User: Which surface of the target does this binder cover? The target is a BspA family leucine-rich repeat surface protein from Helicobacter, and the binder is an 85-residue minibinder.

Target: MGDIDVSAVTDMGELFERSKRTDFSGIESWDASQVTDVSSMFFRAEFFNTDISKWNVSNVKNMSRMFSWATSFNQPLESWDISKVENMDSMFYGAESFSQMLDSWNLSVEKLKKYFEKHDDF

Starting binder: SKERLERSVEEILRQMEKAKTEKERISLFIQLSARLQIMLKRGIPFSFEEIKRRFLRMAEENPSFTFLVELMIEVVKRMIKRQAQ

Backbone model:
């Protein structure tokens, strides 16, 4: 999928929701700089574990459920600029393999509280 | 597997007990909560009282974590209550 030009895309919500793909090769190099919404992008994408750490997500506002039930996902996200993110509700809900530190995200107790205020009937 | 999930939870709890900063503990709590949600969904039991006791010890050792610890306990309690509904 590396030959797909996504540089003009603004909404990637649900793009791979419930995907059964085992090969996401090429998305590592996607230009996500215009994307504002990745909500549920990998929701229940049970085999997804491609290194997307180099994506430019600095314009993303909505990351809700992005990796919810993405049970194989475990890639570094520390370098992501999440300063414009307004919604990360349930982002990692049920992501049993996720074990990356997120220290640079500077999540406060108040943001953590918001993270857990909403939940889906997944 | 059940055993792998249980070992992962124990390892995360041990890492939380060793963590030096609030940011580290928040990151680890996100990891922990993801596993506890799966355990509840799959009917794999865990001890709320043991988790609460370990969290309370963190605040006892460093009172600056008291507000975070209170939130973490409340979050785990709500997870359990929601699943029982």
């Amino acid at each position: 999928m590396g030959d797909i030009d996504v540089s003009a895309v603004t909404d990637m919500g649900e793009l791979f929701e419930r995907s059964k793909r085992t090969d996401f090769s090429g998305i590592e190099s996607w230009d996500a700089s215009q994307v504002t919404d990745v909500s549920s992008m990998f929701f229940r994408a049970e085999f997804f574990n491609t290194d997307i750490s180099k994506w430019n997500v600095s314009n993303v506002k909505n990351m809700s459920r992005m990796f919810s039930w993405a049970t194989s996902f475990n890639q570094p996200l520390e370098s992501w600029d999440i300063s414009k993110v307004e919604n990360m509700d349930s982002m990692f809900y049920g992501a049993e393999s996720f074990s990356q530190m997120l220290d640079s995200w500077n999540l406060s107790v108040e943001k953590l509280k918001k993270y857990f205020e909403k939940h889906d009937d997944f | 597997s059940k055993e792998r999930l249980e070992r992962s939870v124990e390892e995360i709890l041990r890492q939380m007990e060793k963590a030096k900063t609030e940011k580290e503990r928040i990151s680890l709590f996100i990891q922990l909560s993801a596993r506890l949600q799966i355990m509840l969904k799959r009917g794999i039991p865990f001890s709320f009282e043991e988790i609460k006791r370990r969290f309370l010890r963190m605040a006892e050792e460093n009172p600056s974590f008291t507000f975070l610890v209170e939130l973490m306990i409340e979050v785990v309690k709500r997870m359990i209550k929601r699943q029982a509904q």

Advisor: It covers loops and short helices near the target's C-terminus. Binder helix 2 runs from target N106 past F92 to W69 and E96, while helix 4 lies against target V109, L112, K113 and F116. All structures and binding effects here are computed, so experiments might show something different.

User: One mutant combines R to L at position 42 with F to E at position 67. R42 forms a salt bridge with target E96, and F67 grazes target V109. What happens to affinity?

Advisor: Predicted affinity rises, and this becomes the running best. L42 has no stable partner, while E67 pairs with target K113. That charge pairing may help, but this mutant alone cannot separate the substitutions.

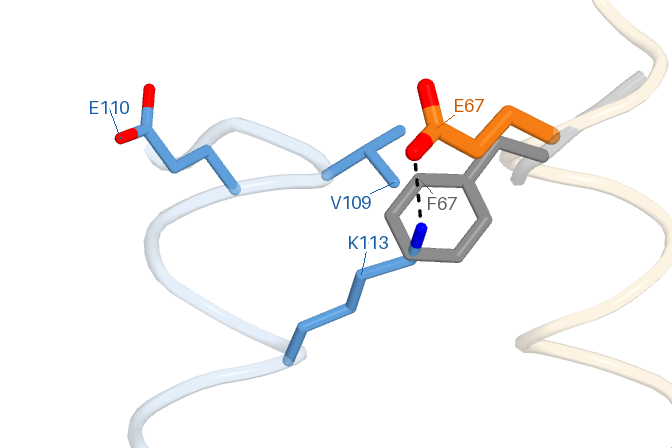
F to E at position 67, with the old side chain gray, the new one orange, and target V109, E110 and K113 blue. Each close-up shows one of several predicted models, with close polar atoms joined by dashes; only those that persist from model to model count as bonds in the text.

User: In helix 2, R35 hydrogen-bonds to the backbone of target E96 and F98. Does R to I at position 35 make a better binder?

Advisor: No, a far worse one is predicted, with no reliable bound arrangement. Isoleucine's side chain cannot donate hydrogen bonds, so an anchor is probably lost.

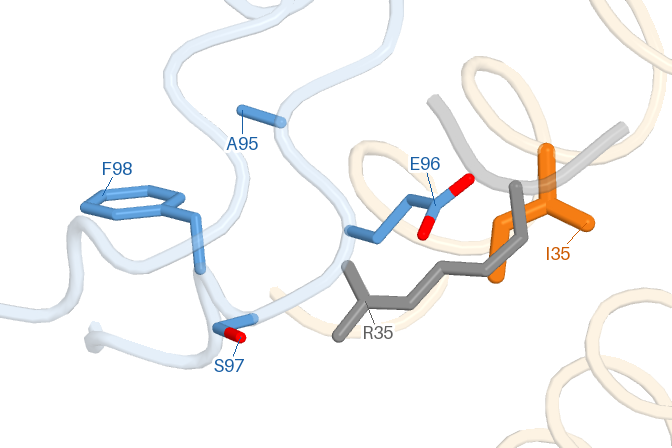
R to I at position 35, beside target E96 and F98.

User: Does Q to A at position 37, where glutamine rests on target Y93, strengthen or weaken the complex?

Advisor: Neither, by prediction, so Q37 stays. Alanine still reaches Y93, suggesting that the amide adds little.

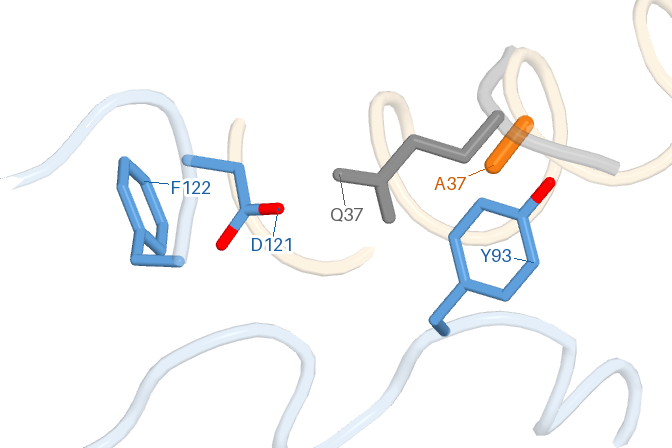
Q to A at position 37, near target Y93.

User: I30 sits against target F92, L102 and F122. What does I to V at position 30 do to affinity?

Advisor: It lowers predicted affinity. Of those partners valine keeps only F92, and it probably fills this hydrophobic pocket less well.

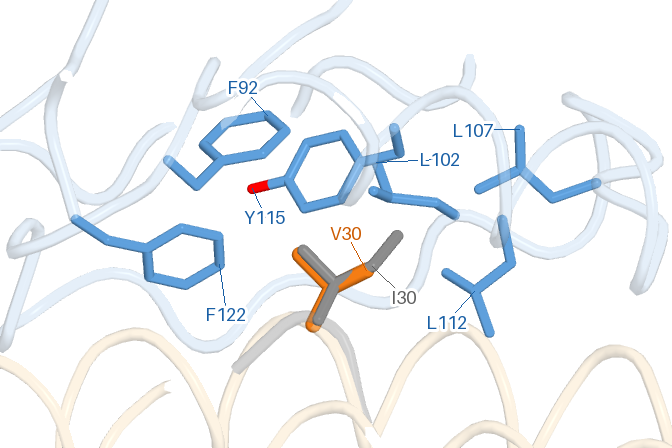
I to V at position 30, among target F92, L102 and F122.

User: L42 has no lasting target contact. Does L to R at position 42 improve the binder?

Advisor: Yes, in the predictions, making this the running best. The salt bridge with target E96 returns, which likely explains the gain. Only E67 now differs from the start, so that substitution is favorable by itself.

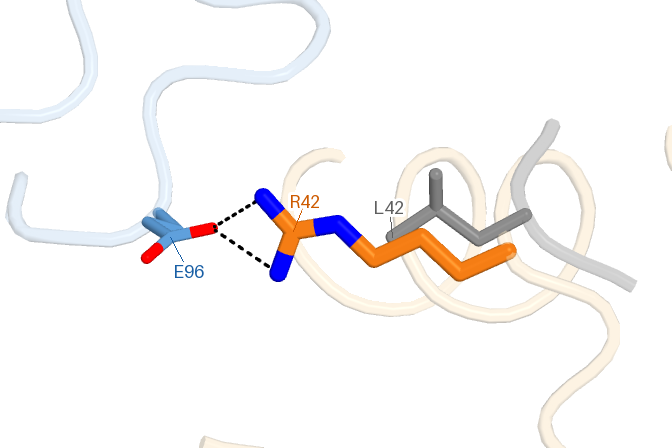
L to R at position 42, beside target E96.

User: S33 lies against target F116. Does S to K at position 33 strengthen or weaken the complex?

Advisor: It weakens the modelled complex. Lysine reaches target F122 and hydrogen-bonds to its backbone, but a long, charged side chain may sit poorly among these aromatic rings.

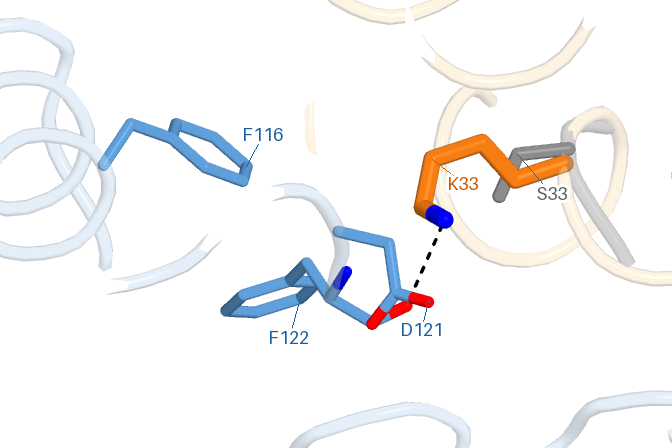
S to K at position 33, near target F116 and F122.

User: In helix 4, L71 touches target L112 and K113. How does L to M at position 71 affect affinity?

Advisor: Computed affinity falls. Methionine keeps both partners, so those contacts don't explain the drop, though its greater flexibility might.

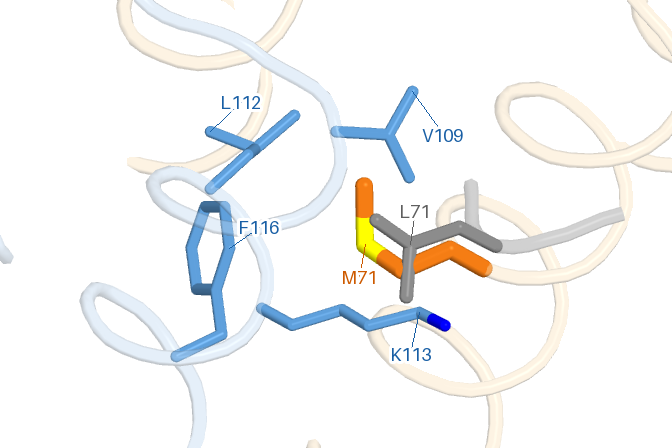
L to M at position 71, against target L112 and K113.

User: I26 nestles against target L107, S108 and L112, and Q37 hydrogen-bonds to target Y93. Does I to A at position 26, with Q to R at position 37, make a better binder?

Advisor: No, the prediction is far worse. R37 keeps the bond to Y93, whereas A26 retains only L112. Lost hydrophobic packing is a plausible cause, though neither substitution is tested alone.

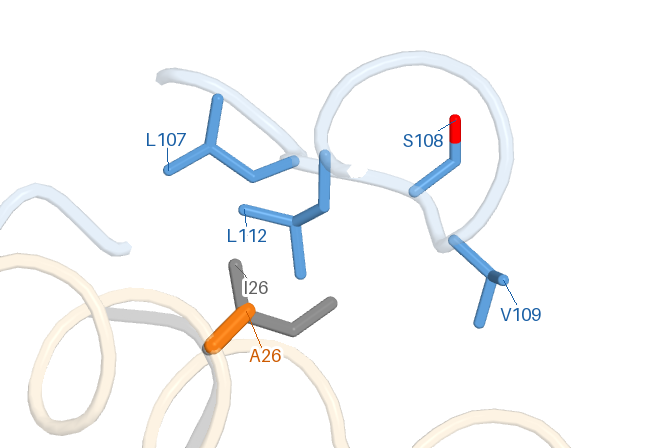
I to A at position 26, near target L107, S108 and L112.

User: I38 contacts target W69, G94 and E96. Does I to V at position 38 strengthen or weaken the complex?

Advisor: It greatly strengthens the predicted complex, and this mutant becomes the running best. Valine has the same partners, so the contacts leave the gain unexplained. Perhaps the shorter side chain fits more easily against the loop.

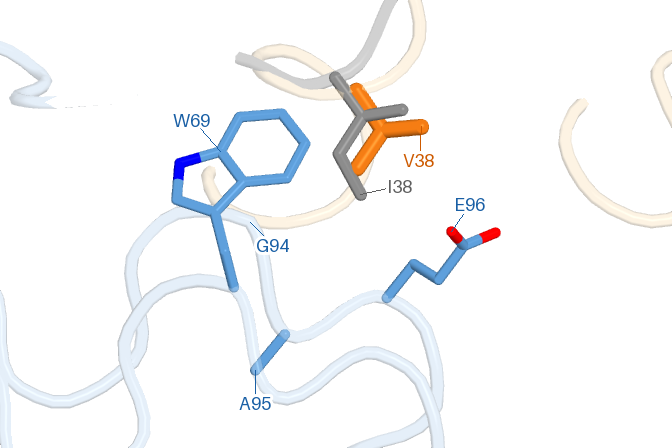
I to V at position 38, beside target W69, G94 and E96.

User: S27 touches target M101 and hydrogen-bonds to D103 and the L102 backbone, while A34 meets target G94 and A95. What do S to L at position 27 and A to L at position 34 together do to affinity?

Advisor: They sharply lower predicted affinity, and the binder's placement becomes uncertain. Leucine cannot make serine's side-chain bonds, and either site may be crowded, so the blame cannot be assigned.

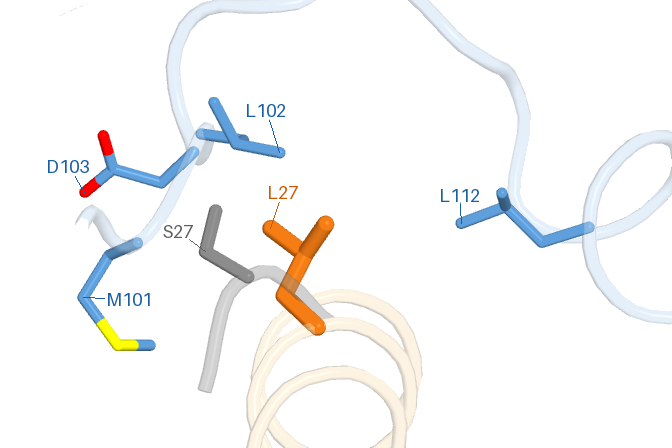
S to L at position 27, near target M101, L102 and D103.

User: K41 lies along target W69 and F122. Is the binder better with K to I at position 41?

Advisor: No, it is predicted to be worse. Isoleucine keeps W69 but loses F122, perhaps because it lacks lysine's reach.

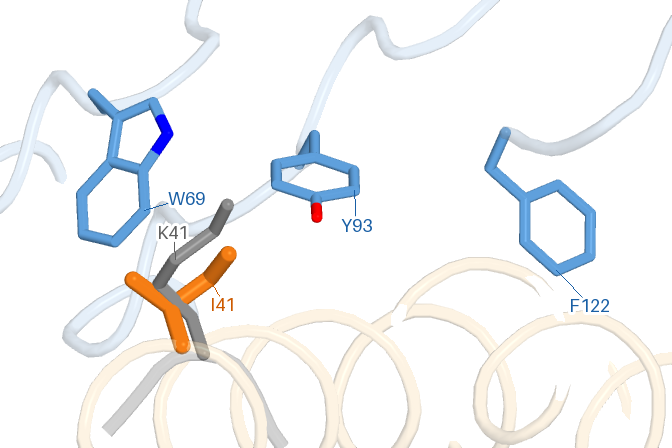
K to I at position 41, beside target W69 and F122.

User: Does S to I at position 33, where serine meets target F116, strengthen or weaken the complex?

Advisor: It greatly weakens the modelled complex. Isoleucine keeps F116 and adds target Y93, but binder A34 loses target G94. Given the lysine result too, this site seems to need a small residue.

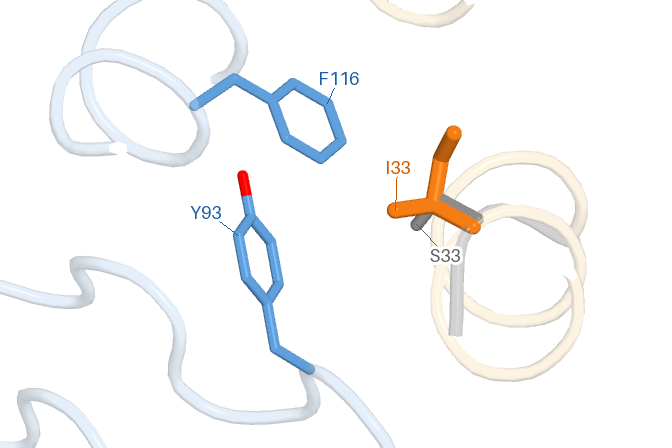
S to I at position 33, near target Y93 and F116.

User: Q31 touches target S99 and hydrogen-bonds to the Q100 backbone. What does Q to Y at position 31 do to affinity?

Advisor: Affinity is expected to drop. Tyrosine spreads across target F98 through M101 and adds backbone bonds, but binder S27 loses its bond to target D103, and binder L28 loses target M101. The ring may gain contacts at its neighbors' expense.

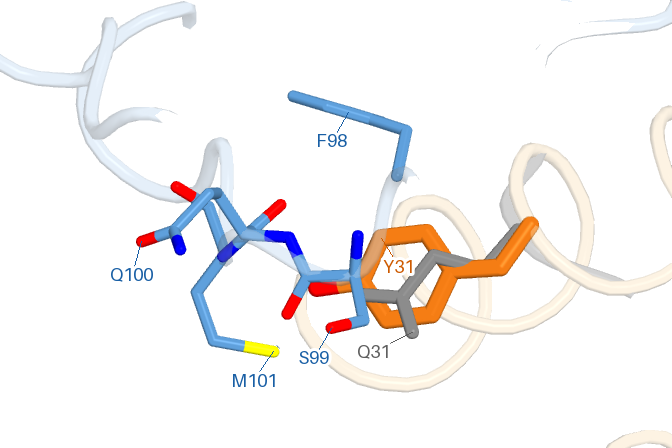
Q to Y at position 31, along target F98 through M101.

User: In helix 4, L68 leans on target V109. Does L to R at position 68 improve the binder?

Advisor: No, it is computed to be far worse. Arginine still touches V109, but several helix 2 contacts disappear. A charge probably suits this hydrophobic spot poorly.

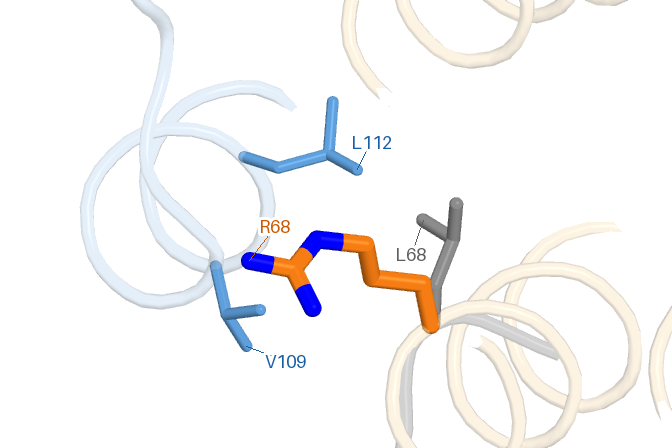
L to R at position 68, near target V109 and L112.

User: A34 faces target G94 and A95. Does A to T at position 34 strengthen or weaken the complex?

Advisor: It does neither in the predictions, so A34 stays. Threonine touches target F92 and A95 and bonds to the A95 backbone, which may offset its slightly greater bulk.

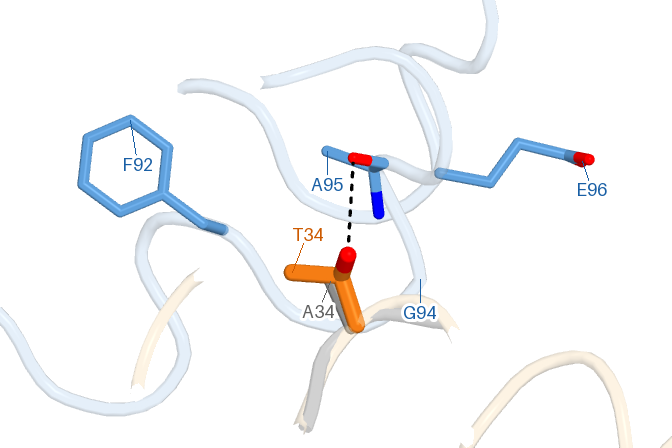
A to T at position 34, beside target F92, G94 and A95.

User: I30 now contacts target F92, L112 and Y115. What does I to A at position 30 do to affinity?

Advisor: Predicted affinity falls steeply, and no dependable binding arrangement emerges. With valine's milder loss, this suggests that the emptier the pocket, the greater the cost.

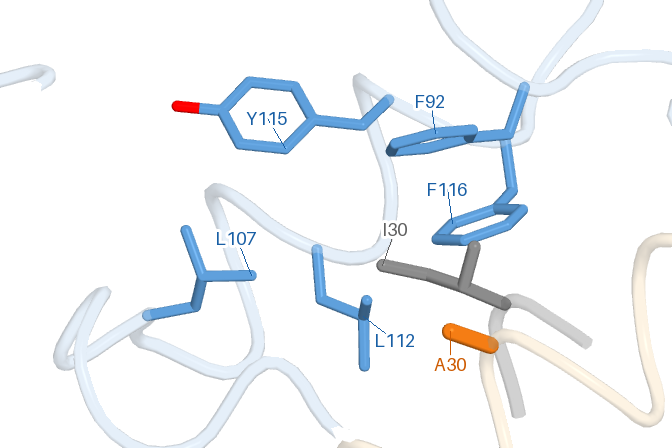
I to A at position 30, among target F92, L112 and Y115.

User: M79, in helix 4, touches target F116. Does M to W at position 79 make a better binder?

Advisor: No, it is predicted to be about the same, so M79 stays. Tryptophan also meets F116 and finds no new partner, so its extra size apparently adds little.

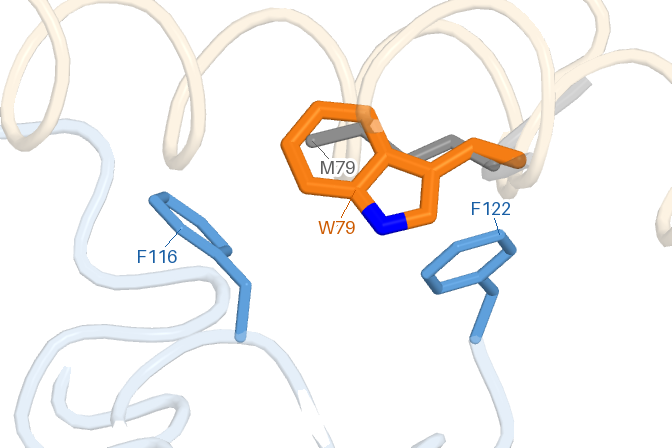
M to W at position 79, near target F116 and F122.

User: Does A to Q at position 34, where alanine meets target G94 and A95, strengthen or weaken the complex?

Advisor: The computed complex is much weaker. Glutamine trades those partners for target F92 and a bond to the F122 backbone, while binder Q37 loses its bond to target G94. It is probably too long for the space.

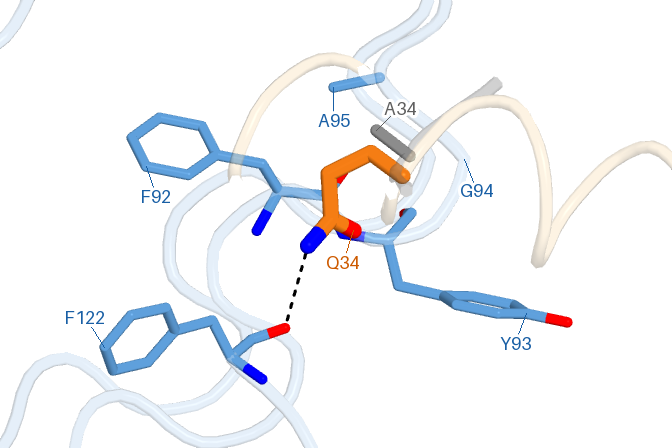
A to Q at position 34, near target F92, G94 and F122.

User: What does A to Y at position 34, replacing that same alanine against G94 and A95, do to affinity?

Advisor: It lowers predicted affinity greatly. Tyrosine reaches target S90, F92, Y93 and F122 and bonds to the M91 backbone, but the binder shifts and its I30 loses target F92. The ring seems to push helix 2 out of place.

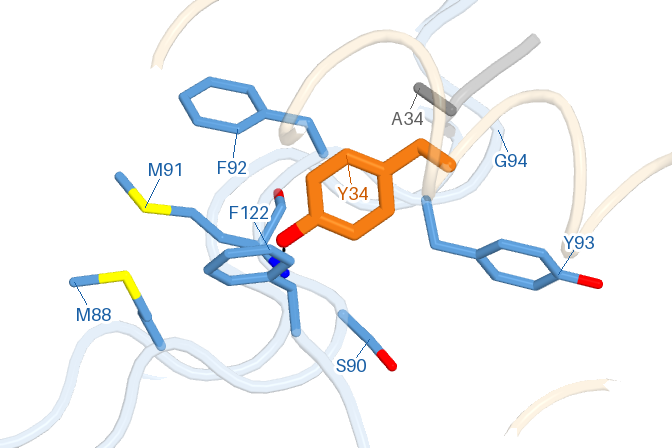
A to Y at position 34, among target S90, F92, Y93 and F122.

User: Which design comes out best overall?

Advisor: The mutant carrying I to V at position 38 and F to E at position 67. It is predicted to bind far better than the start, with a confidently modelled interface.

Its sequence is: SKERLERSVEEILRQMEKAKTEKERISLFIQLSARLQVMLKRGIPFSFEEIKRRFLRMAEENPSFTELVELMIEVVKRMIKRQAQ

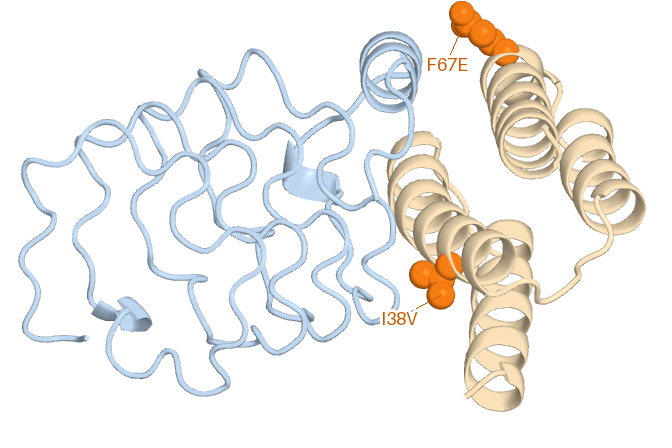
The final complex, with the target pale blue, the binder pale orange, and side chains that differ from the start as orange spheres.

User: What does this target want from a binder?

Advisor: The predictions favor a closely fitting helix 2, with isoleucine at position 30 filling the pocket by target F92, and probably a similar hydrophobic residue at 26. They favor small residues at 33 and 34, where threonine is tolerated at 34, and valine over isoleucine at 38.

Along the target's loops, they favor binder R35 and Q31 for backbone hydrogen bonds, R42 for pairing with target E96, K41 for reach, and possibly S27 for its polar bonds. On helix 4, they prefer leucines at 68 and 71 and glutamate over phenylalanine at 67, although the final model shows E67 against target V109 without the K113 salt bridge. Positions 37 and 79 each tolerate a change in size.

They disfavor shrinking position 30, removing R35, placing arginine at 68, and putting bulky side chains at 31, 33 or 34, even when these make new contacts.